# A nanobody interface with UPF0235 protein C4551_00965

## The starting design and its site

The starting design was a nanobody (VHH) of 122 residues, modelled against the bacterial UPF0235 protein C4551_00965.

Target sequence: MGPPATFRVRARPGASRTEIAGFHGDALAVRLAAPPEKGRANRALLSFLATELRLRPSDLRIVAGSSSRDKIVEIRGLPHEELQRRLMALAGPPERR

Starting binder sequence: QVQLQESGGGLVQAGGSLRLSCAASGNTDSIDSMGWYRQAPGKEREFVAGIKSSGSTNYADSVKGRFTISRDNAKNTVYLQMNSLKPEDTAVYYCAVDTGSEGRRGFFLLYWGQGTQVTVSS

Co-folded model of the target and the binder:
Amino acid sequence: MGPPATFRVRARPGASRTEIAGFHGDALAVRLAAPPEKGRANRALLSFLATELRLRPSDLRIVAGSSSRDKIVEIRGLPHEELQRRLMALAGPPERR
Amino acid sequence: QVQLQESGGGLVQAGGSLRLSCAASGNTDSIDSMGWYRQAPGKEREFVAGIKSSGSTNYADSVKGRFTISRDNAKNTVYLQMNSLKPEDTAVYYCAVDTGSEGRRGFFLLYWGQGTQVTVSS
Repeated sequence: MGPPATFRVRARPGASRTEIAGFHGDALAVRLAAPPEKGRANRALLSFLATELRLRPSDLRIVAGSSSRDKIVEIRGLPHEELQRRLMALAGPPERR
Repeated sequence: QVQLQESGGGLVQAGGSLRLSCAASGNTDSIDSMGWYRQAPGKEREFVAGIKSSGSTNYADSVKGRFTISRDNAKNTVYLQMNSLKPEDTAVYYCAVDTGSEGRRGFFLLYWGQGTQVTVSS
């Protein structure tokens, strides 16, 4: 049982729909159709990610950047390699160039 | 899987210095960035300093000019030299590594050490 896995998220609230927008640098880019109020945006972000990653919302929490677009999200209950595979599936493969 | 071991924390008077070390082991071939975060009681974990395999460094504004990050790629070890320490630097310091900037392969995960306590008394 290793430590919980974490990854970077760049969140953009106030979008027309909630969706994975690929990667922004080292971060998973996520557009949110949630109000800009940070508590509501954060809850929407975690709920969305839980659904997309096939986890329960209680398996996710923001450990840094609650008031920032640039956040660090902690995932419990997945090995690091499996989380990486699921994140890559959501954001798509690297560009083939 | 990457394992991280921090060392070098302790109690120090304001104005003093400490040097933190973090050795990485396990599947280290894909490590690109190594660095340090810290967490004071009741606060979120915050970035302190990072260094890429290229040698490129980045620092939080609150530590610029006082802290210096370096790494020994052969030993997969990162160091944080902390000078002119202030009581506000008191925190648990966590080593972090990630492979996420490795050619956009999407290794955007952070691996964390167990943390080492730094306490700066006035």

All structures and outcomes here are model predictions, untested by experiment. Residues are numbered sequentially along each chain, not by an antibody scheme.

The binder's CDR3 loop lay across the target strand carrying T6 and R8, reaching target F23 and D26 and the helix bearing H80, L83 and Q84. From the binder's framework, Y37 rested on target I72, E44 hydrogen-bonded to the target loop at G65 and S66, and W112 hydrogen-bonded to target T6. Each candidate was made from the best design so far, called the reference, and compared with it.

## CDR3 around the target helix and nearby loops

The first candidate, F107R, replaced a binder ring that lay against target Q84. The mutation was predicted to disfavor binding. The variant could not be placed reliably, but a flexible, charged side chain was plausibly a poor substitute for a flat, nonpolar one.

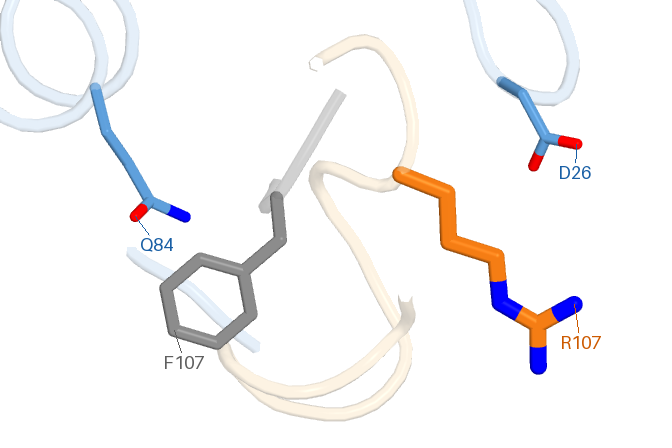
Binder F107R beside target D26 and Q84, with the old side chain gray, the new one orange and target residues blue. Dashes in these pictures mark polar contacts in a single prediction; a bond that most other predictions lack is treated as absent in the text.

L109Q put an amide in place of the binder leucine that contacted target H80 and L83. The variant's predicted grip was looser than before. Its contacts were uncertain, though the result suggested that this helix face preferred a nonpolar partner.

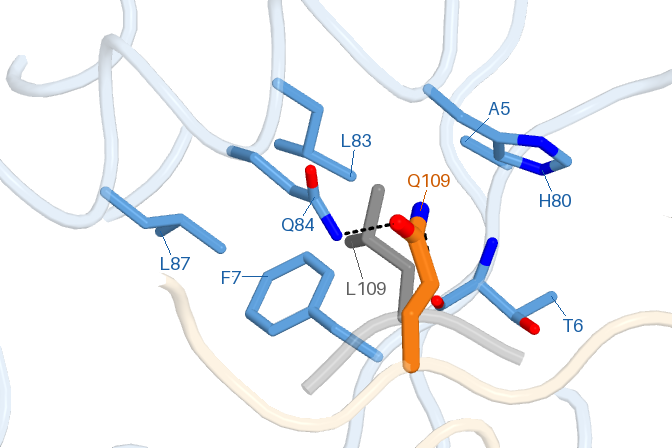
Binder L109Q among target F7, H80, L83 and Q84.

R104M removed a binder charge that only grazed target P94. Per the model, binding moved downward relative to the reference. No dependable pose emerged, and the arginine's slight contact did not explain the loss.

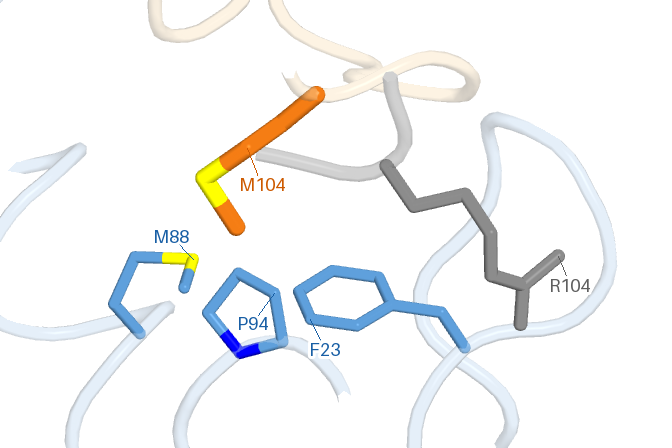
Binder R104M, overlaid on the earlier pose, near target F23, M88 and P94.

L109Y offered target H80 and L83 an aromatic ring instead of the binder's leucine. It was expected to leave the binder holding less tightly. The ring's placement was unresolved; one possible cost was burying its hydroxyl without a hydrogen-bond partner.

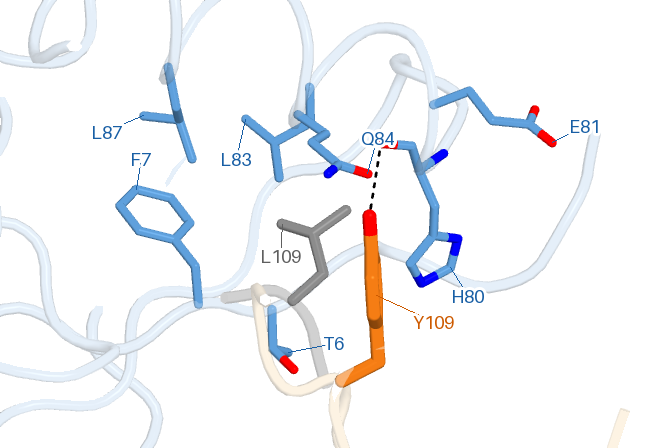
Binder L109Y with target F7, H80, L83 and Q84.

R104W and F108V together enlarged the binder residue near target P94 and shrank the one against target F23 and D26. Predicted affinity fell. With no trustworthy geometry and neither mutation tried alone, the loss could not be assigned to either.

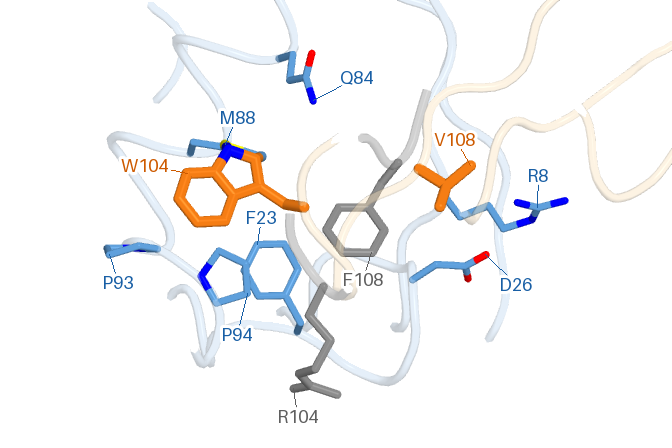
Binder R104W and F108V around target F23, D26, M88 and P94.

R105I changed a binder arginine that had no lasting contact with the target. Its predicted influence on binding was about neutral, and the starting design remained the reference. The variant's pose was uncertain, but the result fitted a side chain contributing little to the interface.

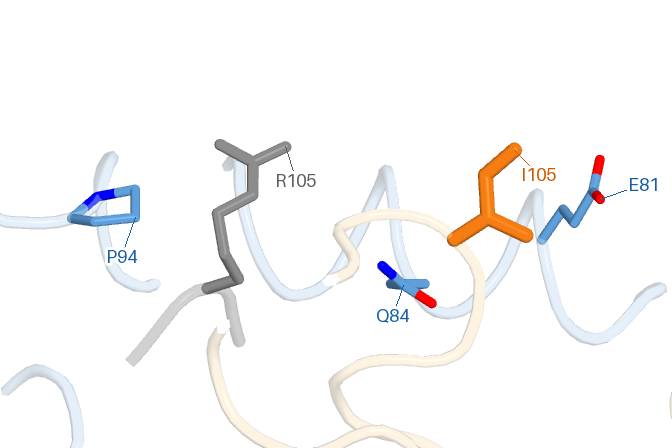
Binder R105I, overlaid on the earlier pose, with target E81, Q84 and P94.

L109W placed an indole where the binder's leucine had met target H80 and L83. The modelled grip was tighter than before, and this candidate became the reference. W109 touched target A5, F7, L83 and Q84, spanning strand and helix. Binder F107 gained contacts with target F7, F23 and L28, while binder F108 lost its contact with F23. Since tyrosine had fared worse, the benefit probably came from the indole's broad, mostly nonpolar surface rather than from aromaticity alone.

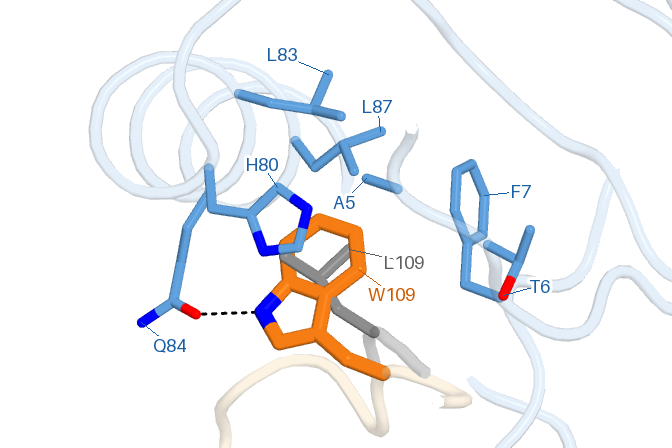
Binder L109W among target A5, F7, H80, L83 and Q84.

## The backbone pairing with the target strand

L110T altered a binder residue whose backbone hydrogen-bonded to target T6 and which lay against target T6, F7, R8 and I72. Computed binding moved sharply downward. The model settled on no clear arrangement; threonine was probably too small and polar to cover this patch.

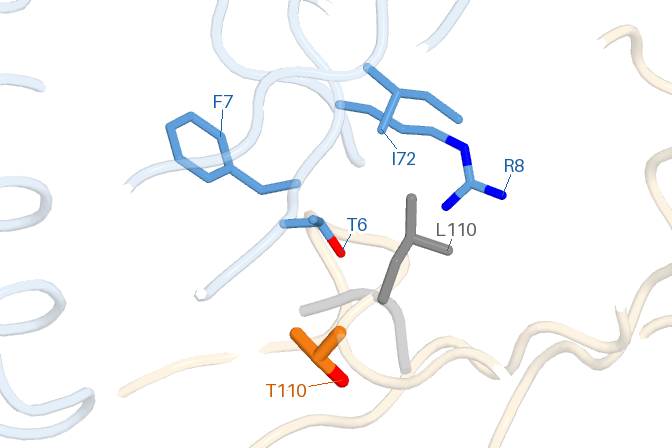
Binder L110T, overlaid on the earlier pose, with target T6, F7, R8 and I72.

L110I exchanged that same leucine, on the target strand and I72, for its isomer. The binder was predicted to hold far more tightly, and the mutation joined W109 in the reference. I110 kept the same neighbors and the backbone-to-backbone bond with target T6, though the other bond to T6 disappeared. Elsewhere, binder Y37 gained a hydrogen bond to target R8, binder R45 met target V63, and binder F107 traded target L28 for Q84. Branching at the beta carbon may have steadied the extended backbone, but threonine shares that branch, so nonpolar bulk apparently mattered too.

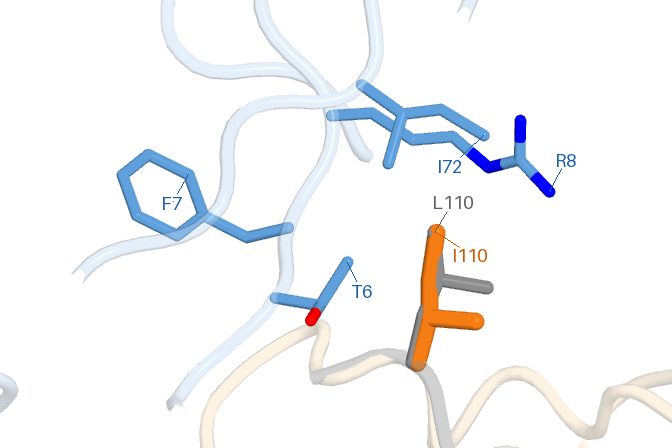
Binder L110I against target T6, F7, R8 and I72.

## CDR3 across target R8, F23, D26 and P94

F108G removed a binder ring that by then contacted target F23, D26 and P94. The change disfavored binding in the model. Glycine only brushed target F7 and D26, so lost packing, perhaps with added loop flexibility, was the likely cause.

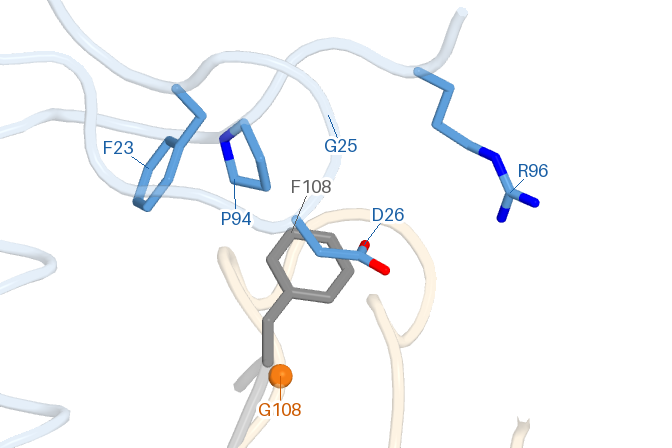
Binder F108G near target F23, D26 and P94.

F107A trimmed the binder ring lying among target F7, F23, Q84 and L87. The predicted grip was far looser. Alanine made only glancing contact with target D26 and Q84, and a regained hydrogen bond from the binder's I110 backbone to target T6 did not compensate. The ring had apparently filled a largely nonpolar space between the target's strands and helix.

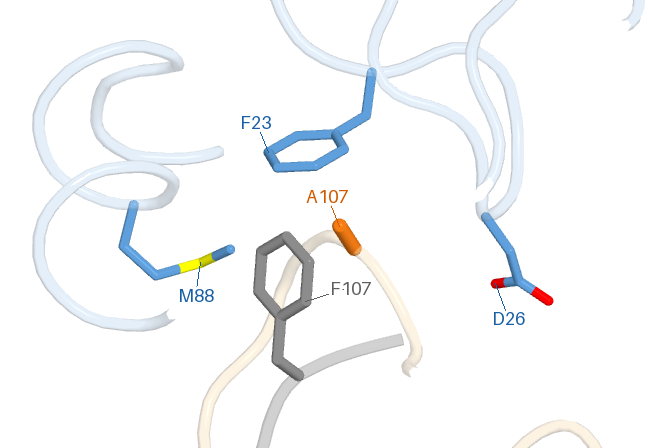
Binder F107A, with the old binder overlaid on the new pose, near target F23, D26 and M88.

R105S and I110S introduced serines at one binder position that skimmed target Q84 and another that covered the target strand and I72. Per the model, binding moved steeply downward. The new contacts could not be established and neither mutation was isolated, although the earlier threonine result made I110S the likelier cause.

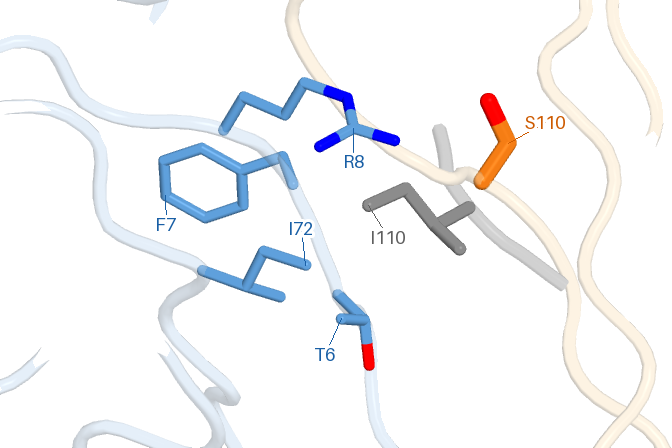
Binder I110S, overlaid on the earlier pose, with target T6, F7, R8 and I72.

D98G and G106L came together. Binder D98 had formed a salt bridge with target R8 while sitting near the like-charged target D26, and binder G106 had lightly touched target Q84 and M88. The pair was expected to leave binding much weaker. The complex was poorly defined, and this candidate alone could not separate lost charge from added bulk.

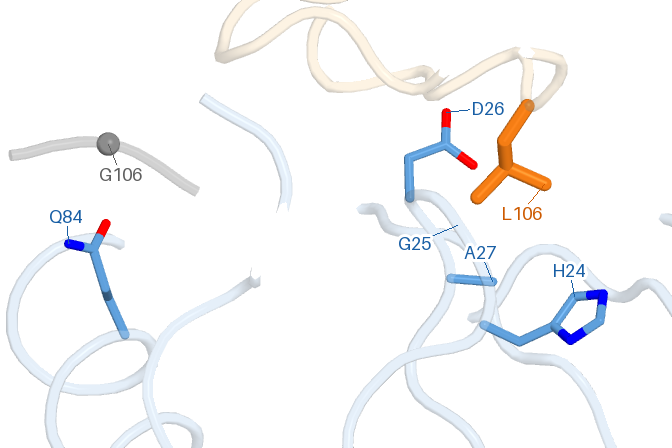
Binder G106L, overlaid on the earlier pose, near target G25, D26 and Q84.

D98G alone removed the binder's salt bridge to target R8 while leaving G106 intact. Predicted affinity again fell greatly, so a large loss did not require G106L. No reliable pose resulted. The attraction to R8 probably outweighed any repulsion from target D26, although glycine may also have loosened the loop.

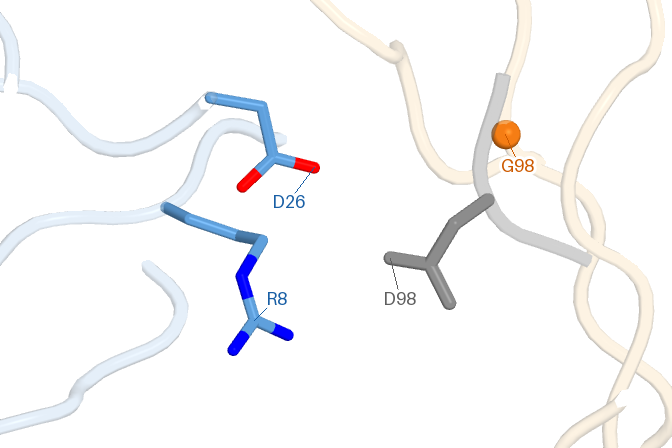
Binder D98G beside target R8 and D26.

S101F and G106S enlarged two peripheral binder residues, the first grazing target P94 and the second target Q84 and M88. Together they were predicted to favor binding, and both entered the reference. F101 rested on target M88 and P94, whereas S106 only brushed Q84. Binder F107 lost contact with target F7 and L87, as did binder Y111 with target H80. The new nonpolar packing was a plausible source of the gain, but neither mutation was tried alone.

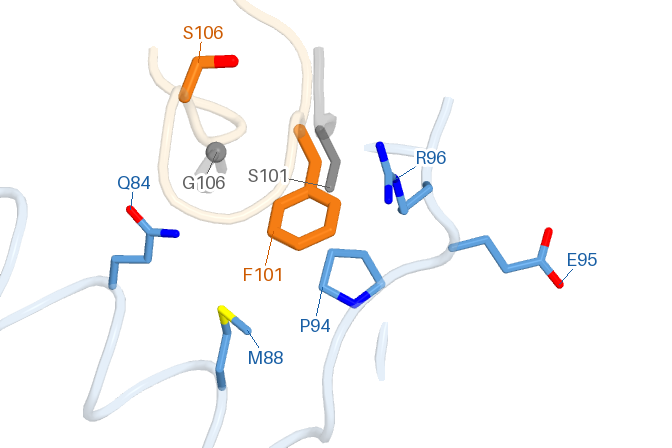
Binder S101F and G106S with target Q84, M88 and P94.

F108D and I110T replaced the binder ring on target F23, D26 and P94 and the binder isoleucine on the target strand and I72. The computed grip was far looser than before. The variant's placement was uncertain. Aspartate may have been repelled by target D26 and threonine may have weakened the strand packing, but their shares were unknown.

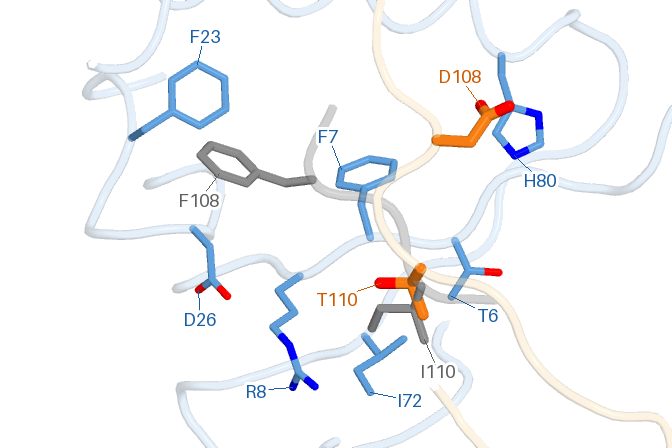
Binder F108D and I110T, overlaid on the earlier pose, with target T6, R8, F23, D26 and I72.

## The whole interface

The best design carried S101F, G106S, L109W and L110I. It was predicted to bind far better than the starting design, and its interface was modelled with confidence.

Final binder sequence: QVQLQESGGGLVQAGGSLRLSCAASGNTDSIDSMGWYRQAPGKEREFVAGIKSSGSTNYADSVKGRFTISRDNAKNTVYLQMNSLKPEDTAVYYCAVDTGFEGRRSFFWIYWGQGTQVTVSS

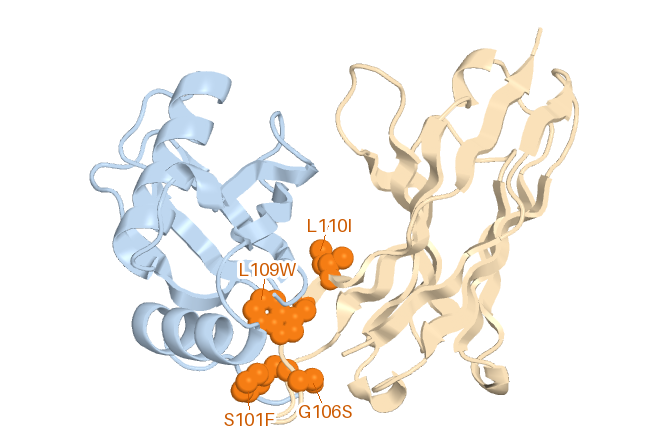
The final complex, with the target pale blue, the binder pale orange and side chains that differ from the start as orange spheres.

The predictions favored a largely nonpolar CDR3 face, paired through its backbone with target T6. Isoleucine suited binder position 110, over the target strand and I72, and tryptophan suited position 109, between strand and helix. Phenylalanine was worth keeping at binder 108 and especially at 107, both against target F23. Binder F101, on target M88 and P94, was favored in combination with S106.

Among polar contacts, the predictions favored retaining binder D98 opposite target R8. The binder's framework residues Y37, E44, R45 and W112 also met the target but were never varied.

The changes to avoid in the binder, according to the predictions, were small polar residues at 110, glutamine or tyrosine at 109, loss of the rings at 107 and 108, and glycine at 98. Sparse contact did not guarantee freedom to mutate: binder R105 tolerated isoleucine, but replacing R104 with methionine lowered predicted binding.